# Fitting a minibinder to an Empedobacter helix-turn-helix regulator

A surface rich in lysine and arginine invites an acidic partner, but this site mixed those positive charges with a glutamate, an exposed glycine, a proline and aromatic rings. A binder had to accommodate charged and nonpolar patches side by side. The target was a helix-turn-helix transcriptional regulator from Empedobacter, possibly just one domain of it. All structures and outcomes here came from computational prediction, with nothing measured at the bench.

Target sequence: MIDVQFYKGTLQPIILKLLQDNGKMYGYEIISKIKILSNNQFEIKEGALYPILHKLETQNVIEVEAVKINGRIRKYYKLTEIGQKETVNRLASLNETIDQIQNLINPKLSNL

Starting binder, 78 residues: SLNISDEELEEIVEAVFGLEDNDAYFDEFVRNYDAIMDLLRRILAEADLSEETKEDLIIYIEYFEQAYEDYLALEAEQ

Structure prediction before any mutation:
Amino acid sequence: MIDVQFYKGTLQPIILKLLQDNGKMYGYEIISKIKILSNNQFEIKEGALYPILHKLETQNVIEVEAVKINGRIRKYYKLTEIGQKETVNRLASLNETIDQIQNLINPKLSNL
Amino acid sequence: SLNISDEELEEIVEAVFGLEDNDAYFDEFVRNYDAIMDLLRRILAEADLSEETKEDLIIYIEYFEQAYEDYLALEAEQ
């Protein structure tokens, strides 16, 4: 099990991608989806997730929709219009970083 | 003085999430709300925590306060 603390700084674009692809989600859905998509390599605890969601909300990147379910209020998170644009930008930056790392590890000229 | 490490706080917070976020245990969260919040606020005020952990603890406190206020609002509707 990979410790989520090593990935805390990179979880934002992952969360944004999930919201972009799936629409609104509540916290446990986000945790479950990351675990499934990572083949159980990333297990995020709620304590690591909610500060990230709070920061995204204060930045107006996501917003909260409160829904009554089973006698409780569930908070669903969804992208704002600003957040949809930010998701594109942050994913592009992440992909650029991934490409840069891959070039360092597997230089194209090393095929010689 | 209160001698709680960042790791011990993480365990406490996860236990509180286990009560609050699970329908089967939510009554226990409500029943113990005052004690839980008194503990978290005391940890925030007295423990030697990293700045990042203090910022996160404030967010946890606000989240649990909102969850309790939501509960009270639903109770008032009945």

The binder's first helix lay against target residues K45, E46, G47 and Y50, and its far end and the following loop reached R72 and R74 on a target strand. The binder's third helix ran past the target's P51, H54 and Y50 toward I73 and K68. Each variant was built on the baseline, the best design up to that point, and compared with it.

## F to Y at position 26

With F to Y at position 26, the binder was far less likely to bind, by the model. F26, in the second helix, had rested against the target's R72. With tyrosine, the binder could not be placed reliably, so the added hydroxyl may have lacked room or a polar partner.

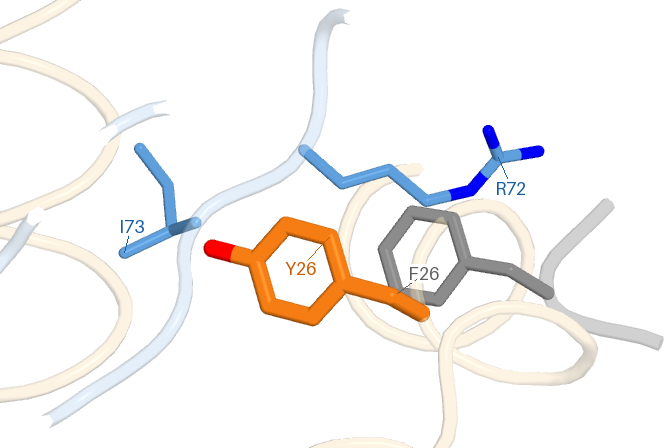
F to Y at position 26 near target R72 and I73, with the old side chain gray, the new one orange and target residues blue. In every panel, a dashed line is a polar contact in that particular model; a bond that most other predictions lack is treated as absent in the text.

## D to H at position 21, E to A at position 62

Combining D to H at position 21 with E to A at position 62 made the modelled interaction stronger. D21, in the first helix, had formed a salt bridge with the target's R74 but sat close to the like-charged E46. Histidine gave up that bridge, hydrogen-bonded to E46 and touched the target's Y28.

In the third helix, E62 had only grazed the target's H54, and alanine made no consistent contact. Relief of charge repulsion was a plausible explanation, though neither replacement was tested alone. Both entered the baseline.

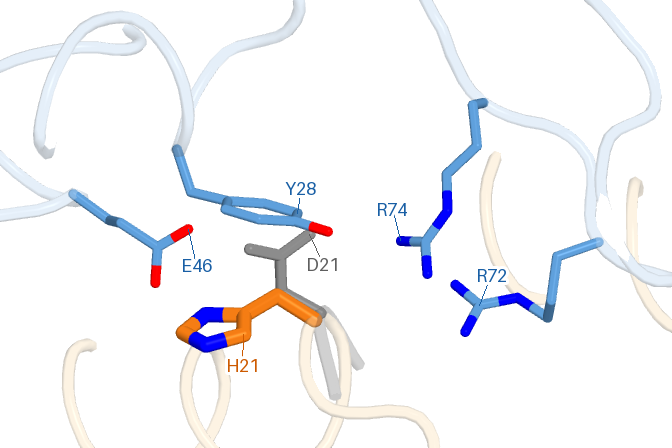
D to H at position 21, with target Y28, E46, R72 and R74.

## D to E at position 23, E to R at position 77

The variant carrying D to E at position 23 and E to R at position 77 ranked far worse. The binder's loop residue D23 had paired with the target's R72 and R74, whereas the longer glutamate only brushed N70 and R72. Arginine at 77 lost a faint contact with the target's K68. The broken salt bridges seemed the likelier cause, but the charge reversal could have contributed.

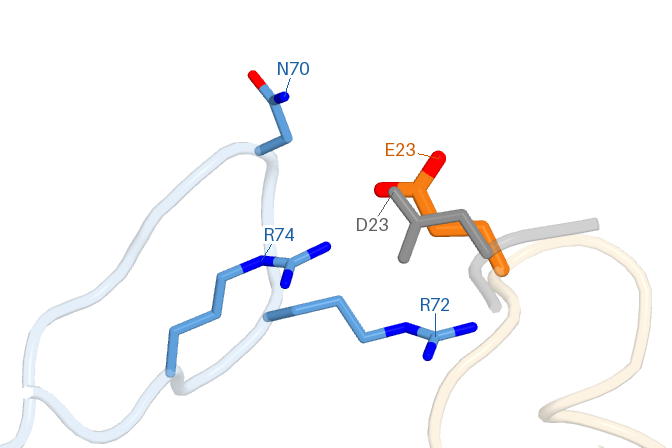
D to E at position 23, with target N70, R72 and R74.

## E to D at position 20

Shortening E to D at position 20 gave a design predicted to bind worse. Both acids made a salt bridge and a backbone hydrogen bond with the target's R72, so the contacts did not explain the drop. Aspartate's poorer fit in helices may have mattered here in the first helix.

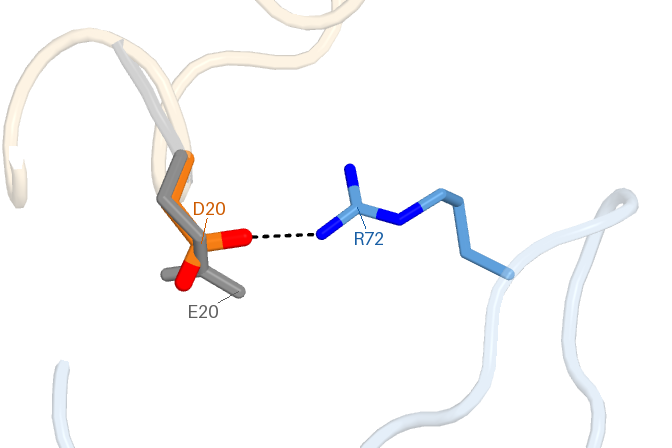
E to D at position 20, with target R72.

## E to M at position 14, L to M at position 74

After E to M at position 14 and L to M at position 74, the design was expected to be a much weaker binder. The binder's E14 had lain against the target's K45 and hydrogen-bonded to the backbone of E46 and G47, something a methionine side chain could hardly reproduce. The binder's L74 had nestled among target K68, R72 and I73. No dependable arrangement of the complex emerged, and either replacement could have been responsible.

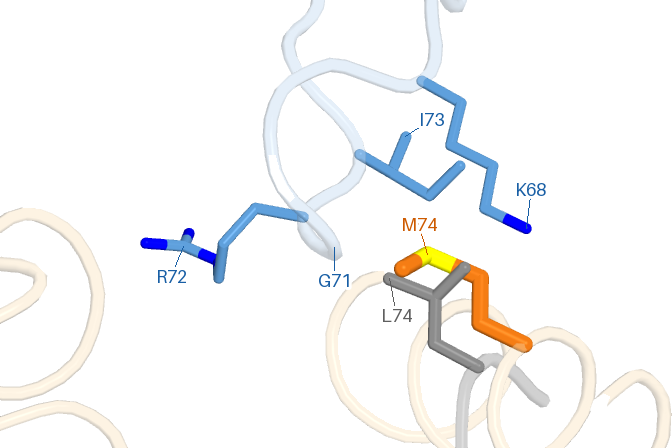
L to M at position 74, with target K68, G71, R72 and I73.

## F to Y at position 17

The replacement of F to Y at position 17 left the modelled interaction far weaker. F17 had projected from the first helix onto the target's E46 and Y50, and the tyrosine version had no trustworthy docked position. This spot may have been poorly suited to a ring carrying a polar group.

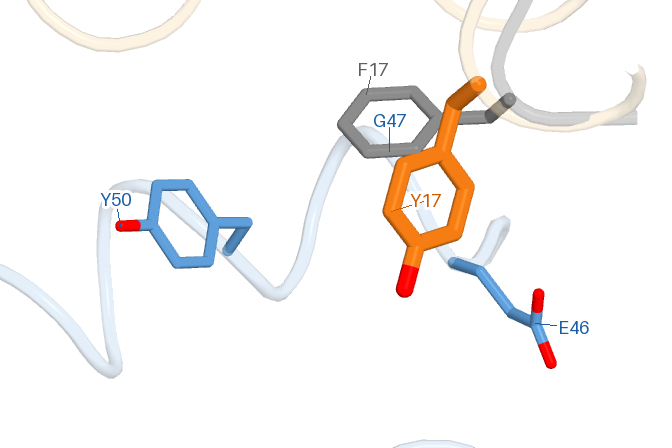
F to Y at position 17, with target E46, G47 and Y50.

## Y to W at position 60

Going from Y to W at position 60 left predicted binding about the same. Like tyrosine, tryptophan covered the target's G47 and P51 from the third helix and hydrogen-bonded to the G47 backbone. Elsewhere, the binder's F17 gained contact with G47, while H21 lost its hydrogen bond to target E46. The larger ring offered no evident advantage, and tyrosine stayed.

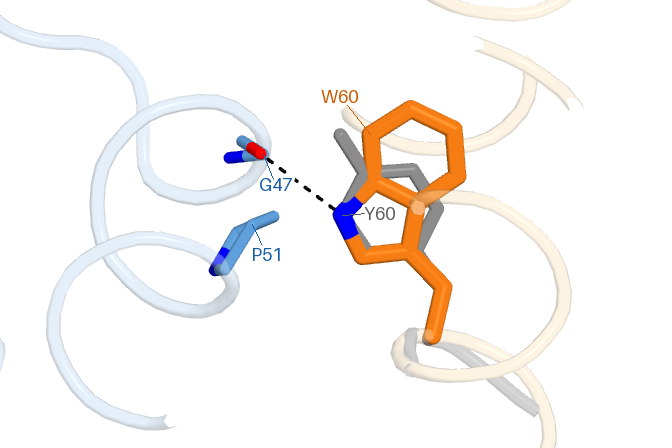
Y to W at position 60, with target G47 and P51.

## Y to W at position 63

The variant with Y to W at position 63 ranked worse. Y63, in the third helix, had leaned on the target's Y50, and tryptophan kept that contact while also reaching target Y77. The extra contact did not account for the decline, although the bulkier ring may have fitted awkwardly.

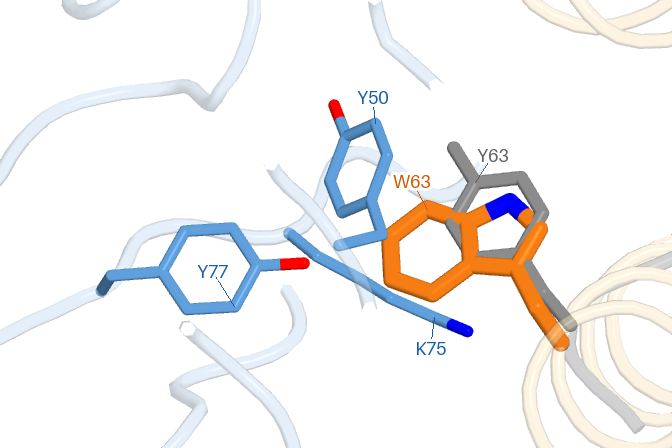
Y to W at position 63, with target Y50, K75 and Y77.

## Y to N at position 60

With Y to N at position 60, the design was predicted to bind better. Asparagine preserved the hydrogen bond to the target's G47 backbone and the contacts with G47 and P51. The binder's E14 now also pressed against target E46, and F17 against G47.

Tyrosine, tryptophan and asparagine could all donate a hydrogen bond, and the smallest perhaps let the neighboring helix settle closer. N60 joined the baseline.

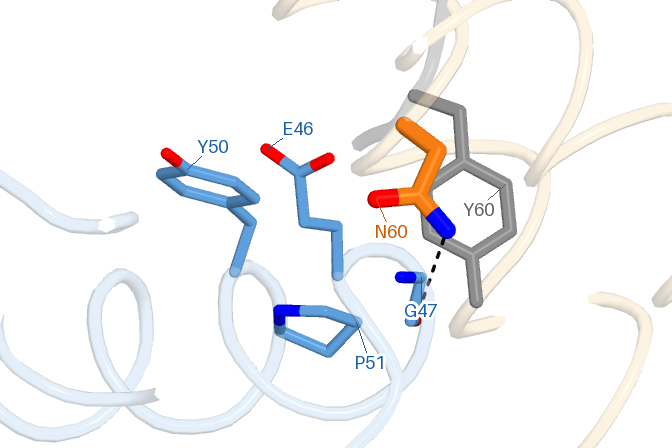
Y to N at position 60, with target E46, G47, Y50 and P51.

## E to P at position 14, Q to E at position 66

Pairing E to P at position 14 with Q to E at position 66 made the design far less likely to bind, by the model. Proline lost the glutamate's hold on target K45, E46 and G47. E66 turned a marginal contact with the target's K75 into a salt bridge, but the binder moved on the target and its E20 let go of R72. Proline, which tends to disrupt helices, was the more obvious suspect, though it was not tested alone.

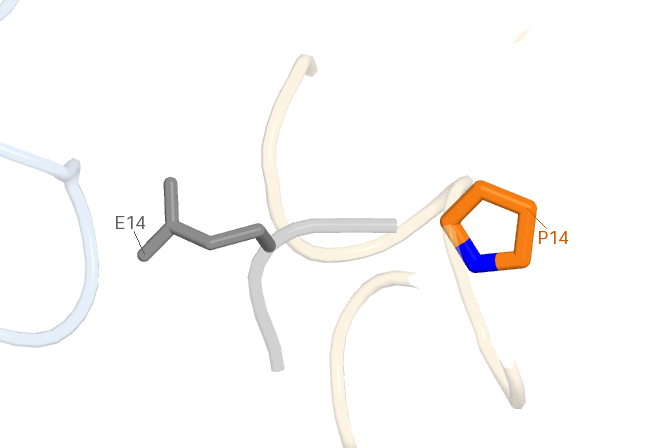
E to P at position 14, with the old binder laid onto the new pose and no target residue near enough to draw.

## L to I at position 74

Predicted binding was essentially unchanged by L to I at position 74. Isoleucine kept leucine's contacts with target K68, R72 and I73 and added G71. The end of the third helix apparently accepted either branched hydrocarbon, and leucine remained.

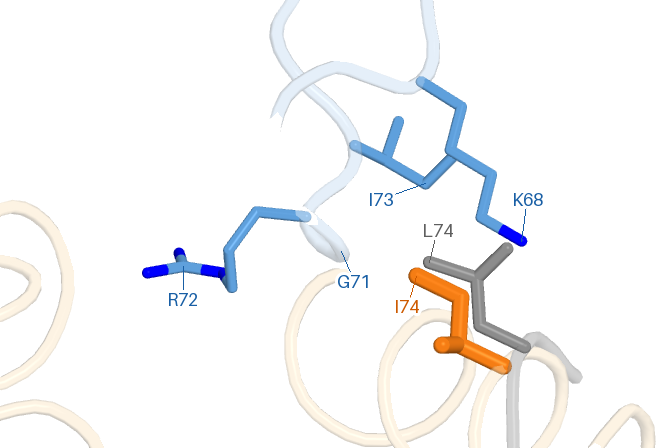
L to I at position 74, with target K68, G71, R72 and I73.

## D to Y at position 56

The design with D to Y at position 56 was expected to be a far weaker binder. D56, in the third helix, had sat against the target's P51, while tyrosine touched G47 instead. The binder's N60 also lost P51, and E14 no longer pressed against target E46. The large ring may have crowded the area around the glycine.

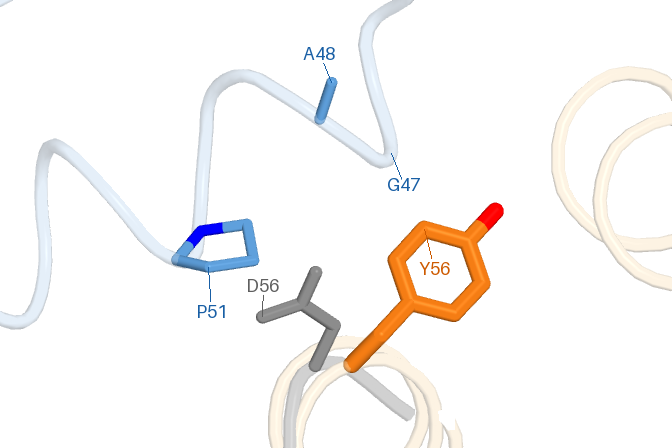
D to Y at position 56, with target G47, A48 and P51.

## E to A at position 20

Trimming E to A at position 20 strengthened the modelled interaction. The salt bridge with the target's R72 disappeared, but the backbone hydrogen bond survived. The binder's H21 moved against target Y50, giving up its packing with Y28 and E46 and a backbone hydrogen bond with R74.

Together with the aspartate result, this suggested that a compact, helix-favoring residue mattered more here than charge. A20 was carried into the baseline.

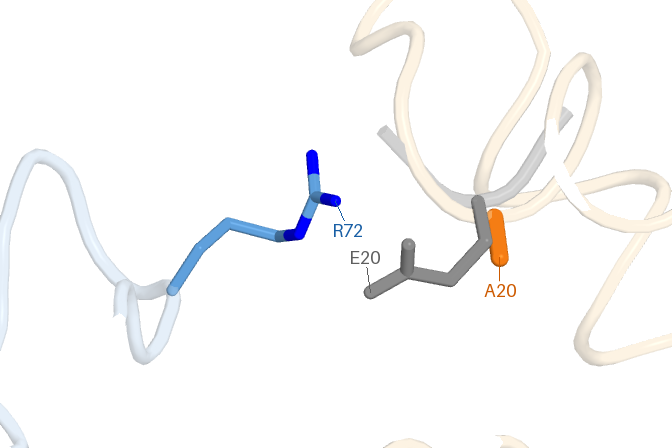
E to A at position 20, with target R72.

## I to L at position 59

The variant with I to L at position 59 ranked about level with the baseline. Leucine, in the third helix, still lay across the target's P51 and H54 and also reached K55, while the binder's D70 gained a salt bridge with target K75. These additions brought no clear benefit, so isoleucine was retained.

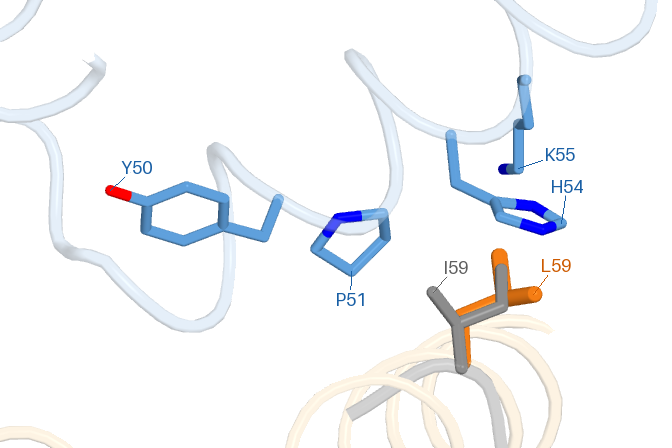
I to L at position 59, with target Y50, P51, H54 and K55.

## A to Y at position 20

With A to Y at position 20, the design was predicted to bind far worse. The backbone hydrogen bond to the target's R72 persisted and the binder's E10 picked up target K45, so the contacts offered little explanation. A bulky ring with less helical preference than alanine may simply have suited this position poorly.

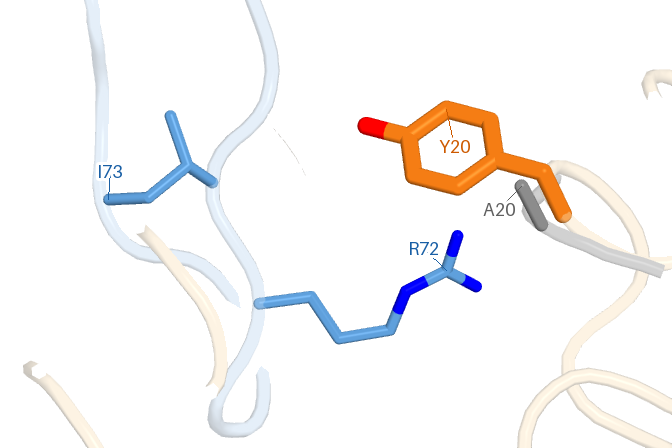
A to Y at position 20, with target R72 and I73.

## F to H at position 17, I to T at position 59

The modelled interaction became much weaker with F to H at position 17 and I to T at position 59. Histidine still met the target's E46 and Y50 but lost G47. Threonine kept target P51 and H54, although the binder's N60 slipped off P51. Both replacements made hydrophobic contacts smaller and more polar, a plausible cost that could not be assigned to either alone.

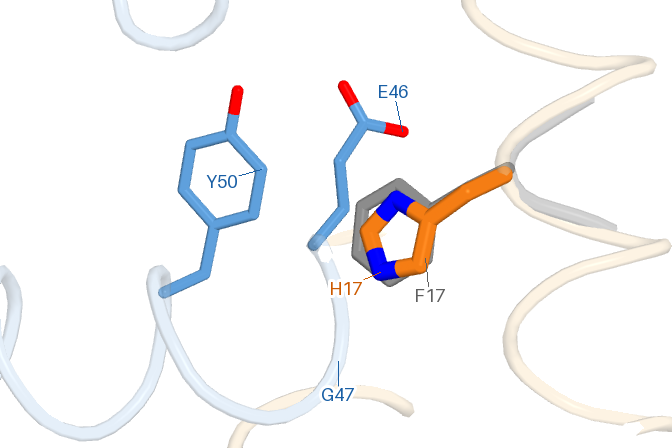
F to H at position 17, with target E46, G47 and Y50.

## E to W at position 52

Changing E to W at position 52 made little difference to the likelihood of binding, by the model. This third-helix residue traded a salt bridge with the target's K8 for a nonpolar contact with V4. Either chemistry seemed acceptable, and glutamate stayed.

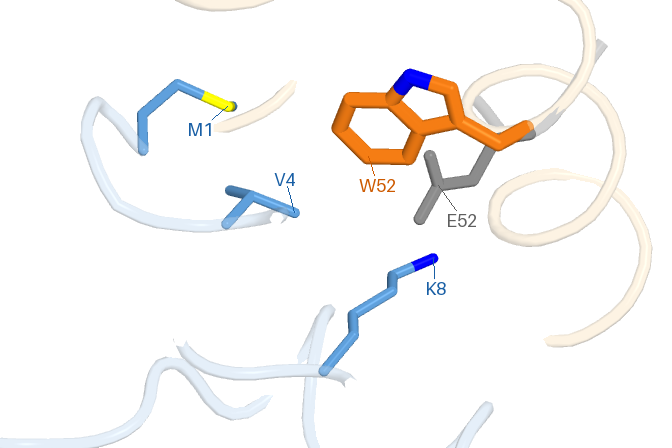
E to W at position 52, with target M1, V4 and K8.

## The final design

The best design carried A20, H21, N60 and A62. It ranked far better than the starting binder, and its interface was predicted with confidence.

Final sequence: SLNISDEELEEIVEAVFGLAHNDAYFDEFVRNYDAIMDLLRRILAEADLSEETKEDLIINIAYFEQAYEDYLALEAEQ

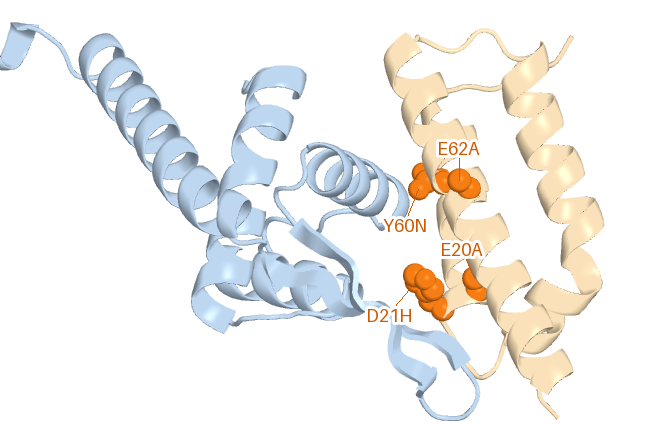
The final complex, with the target pale blue, the binder pale orange and side chains that differ from the start as orange spheres.

## What this target wants from a binder

The predictions favored a close fit around the target's E46, G47, Y50 and P51. On the binder, that meant phenylalanine at 17, a compact hydrogen-bond donor such as asparagine at 60, aspartate over tyrosine at 56 and tyrosine over tryptophan at 63. Glutamate at 14 bonded to the target backbone, and histidine at 21 bonded to E46, though the evidence for both came from paired replacements.

Around the target's R72, the predictions favored binder alanine at 20 and phenylalanine at 26, with aspartate at 23 supported only by a paired test. Leucine and isoleucine were about equally acceptable at binder positions 59 and 74, and position 52 tolerated either glutamate or tryptophan.

The predictions argued against adding hydroxyls to the binder's rings at 17 and 26, and against extra bulk at 20, 56 and 63. Proline at 14 and polar residues at 17 and 59 also looked risky. Additional contacts or salt bridges were no guarantee of better predicted binding.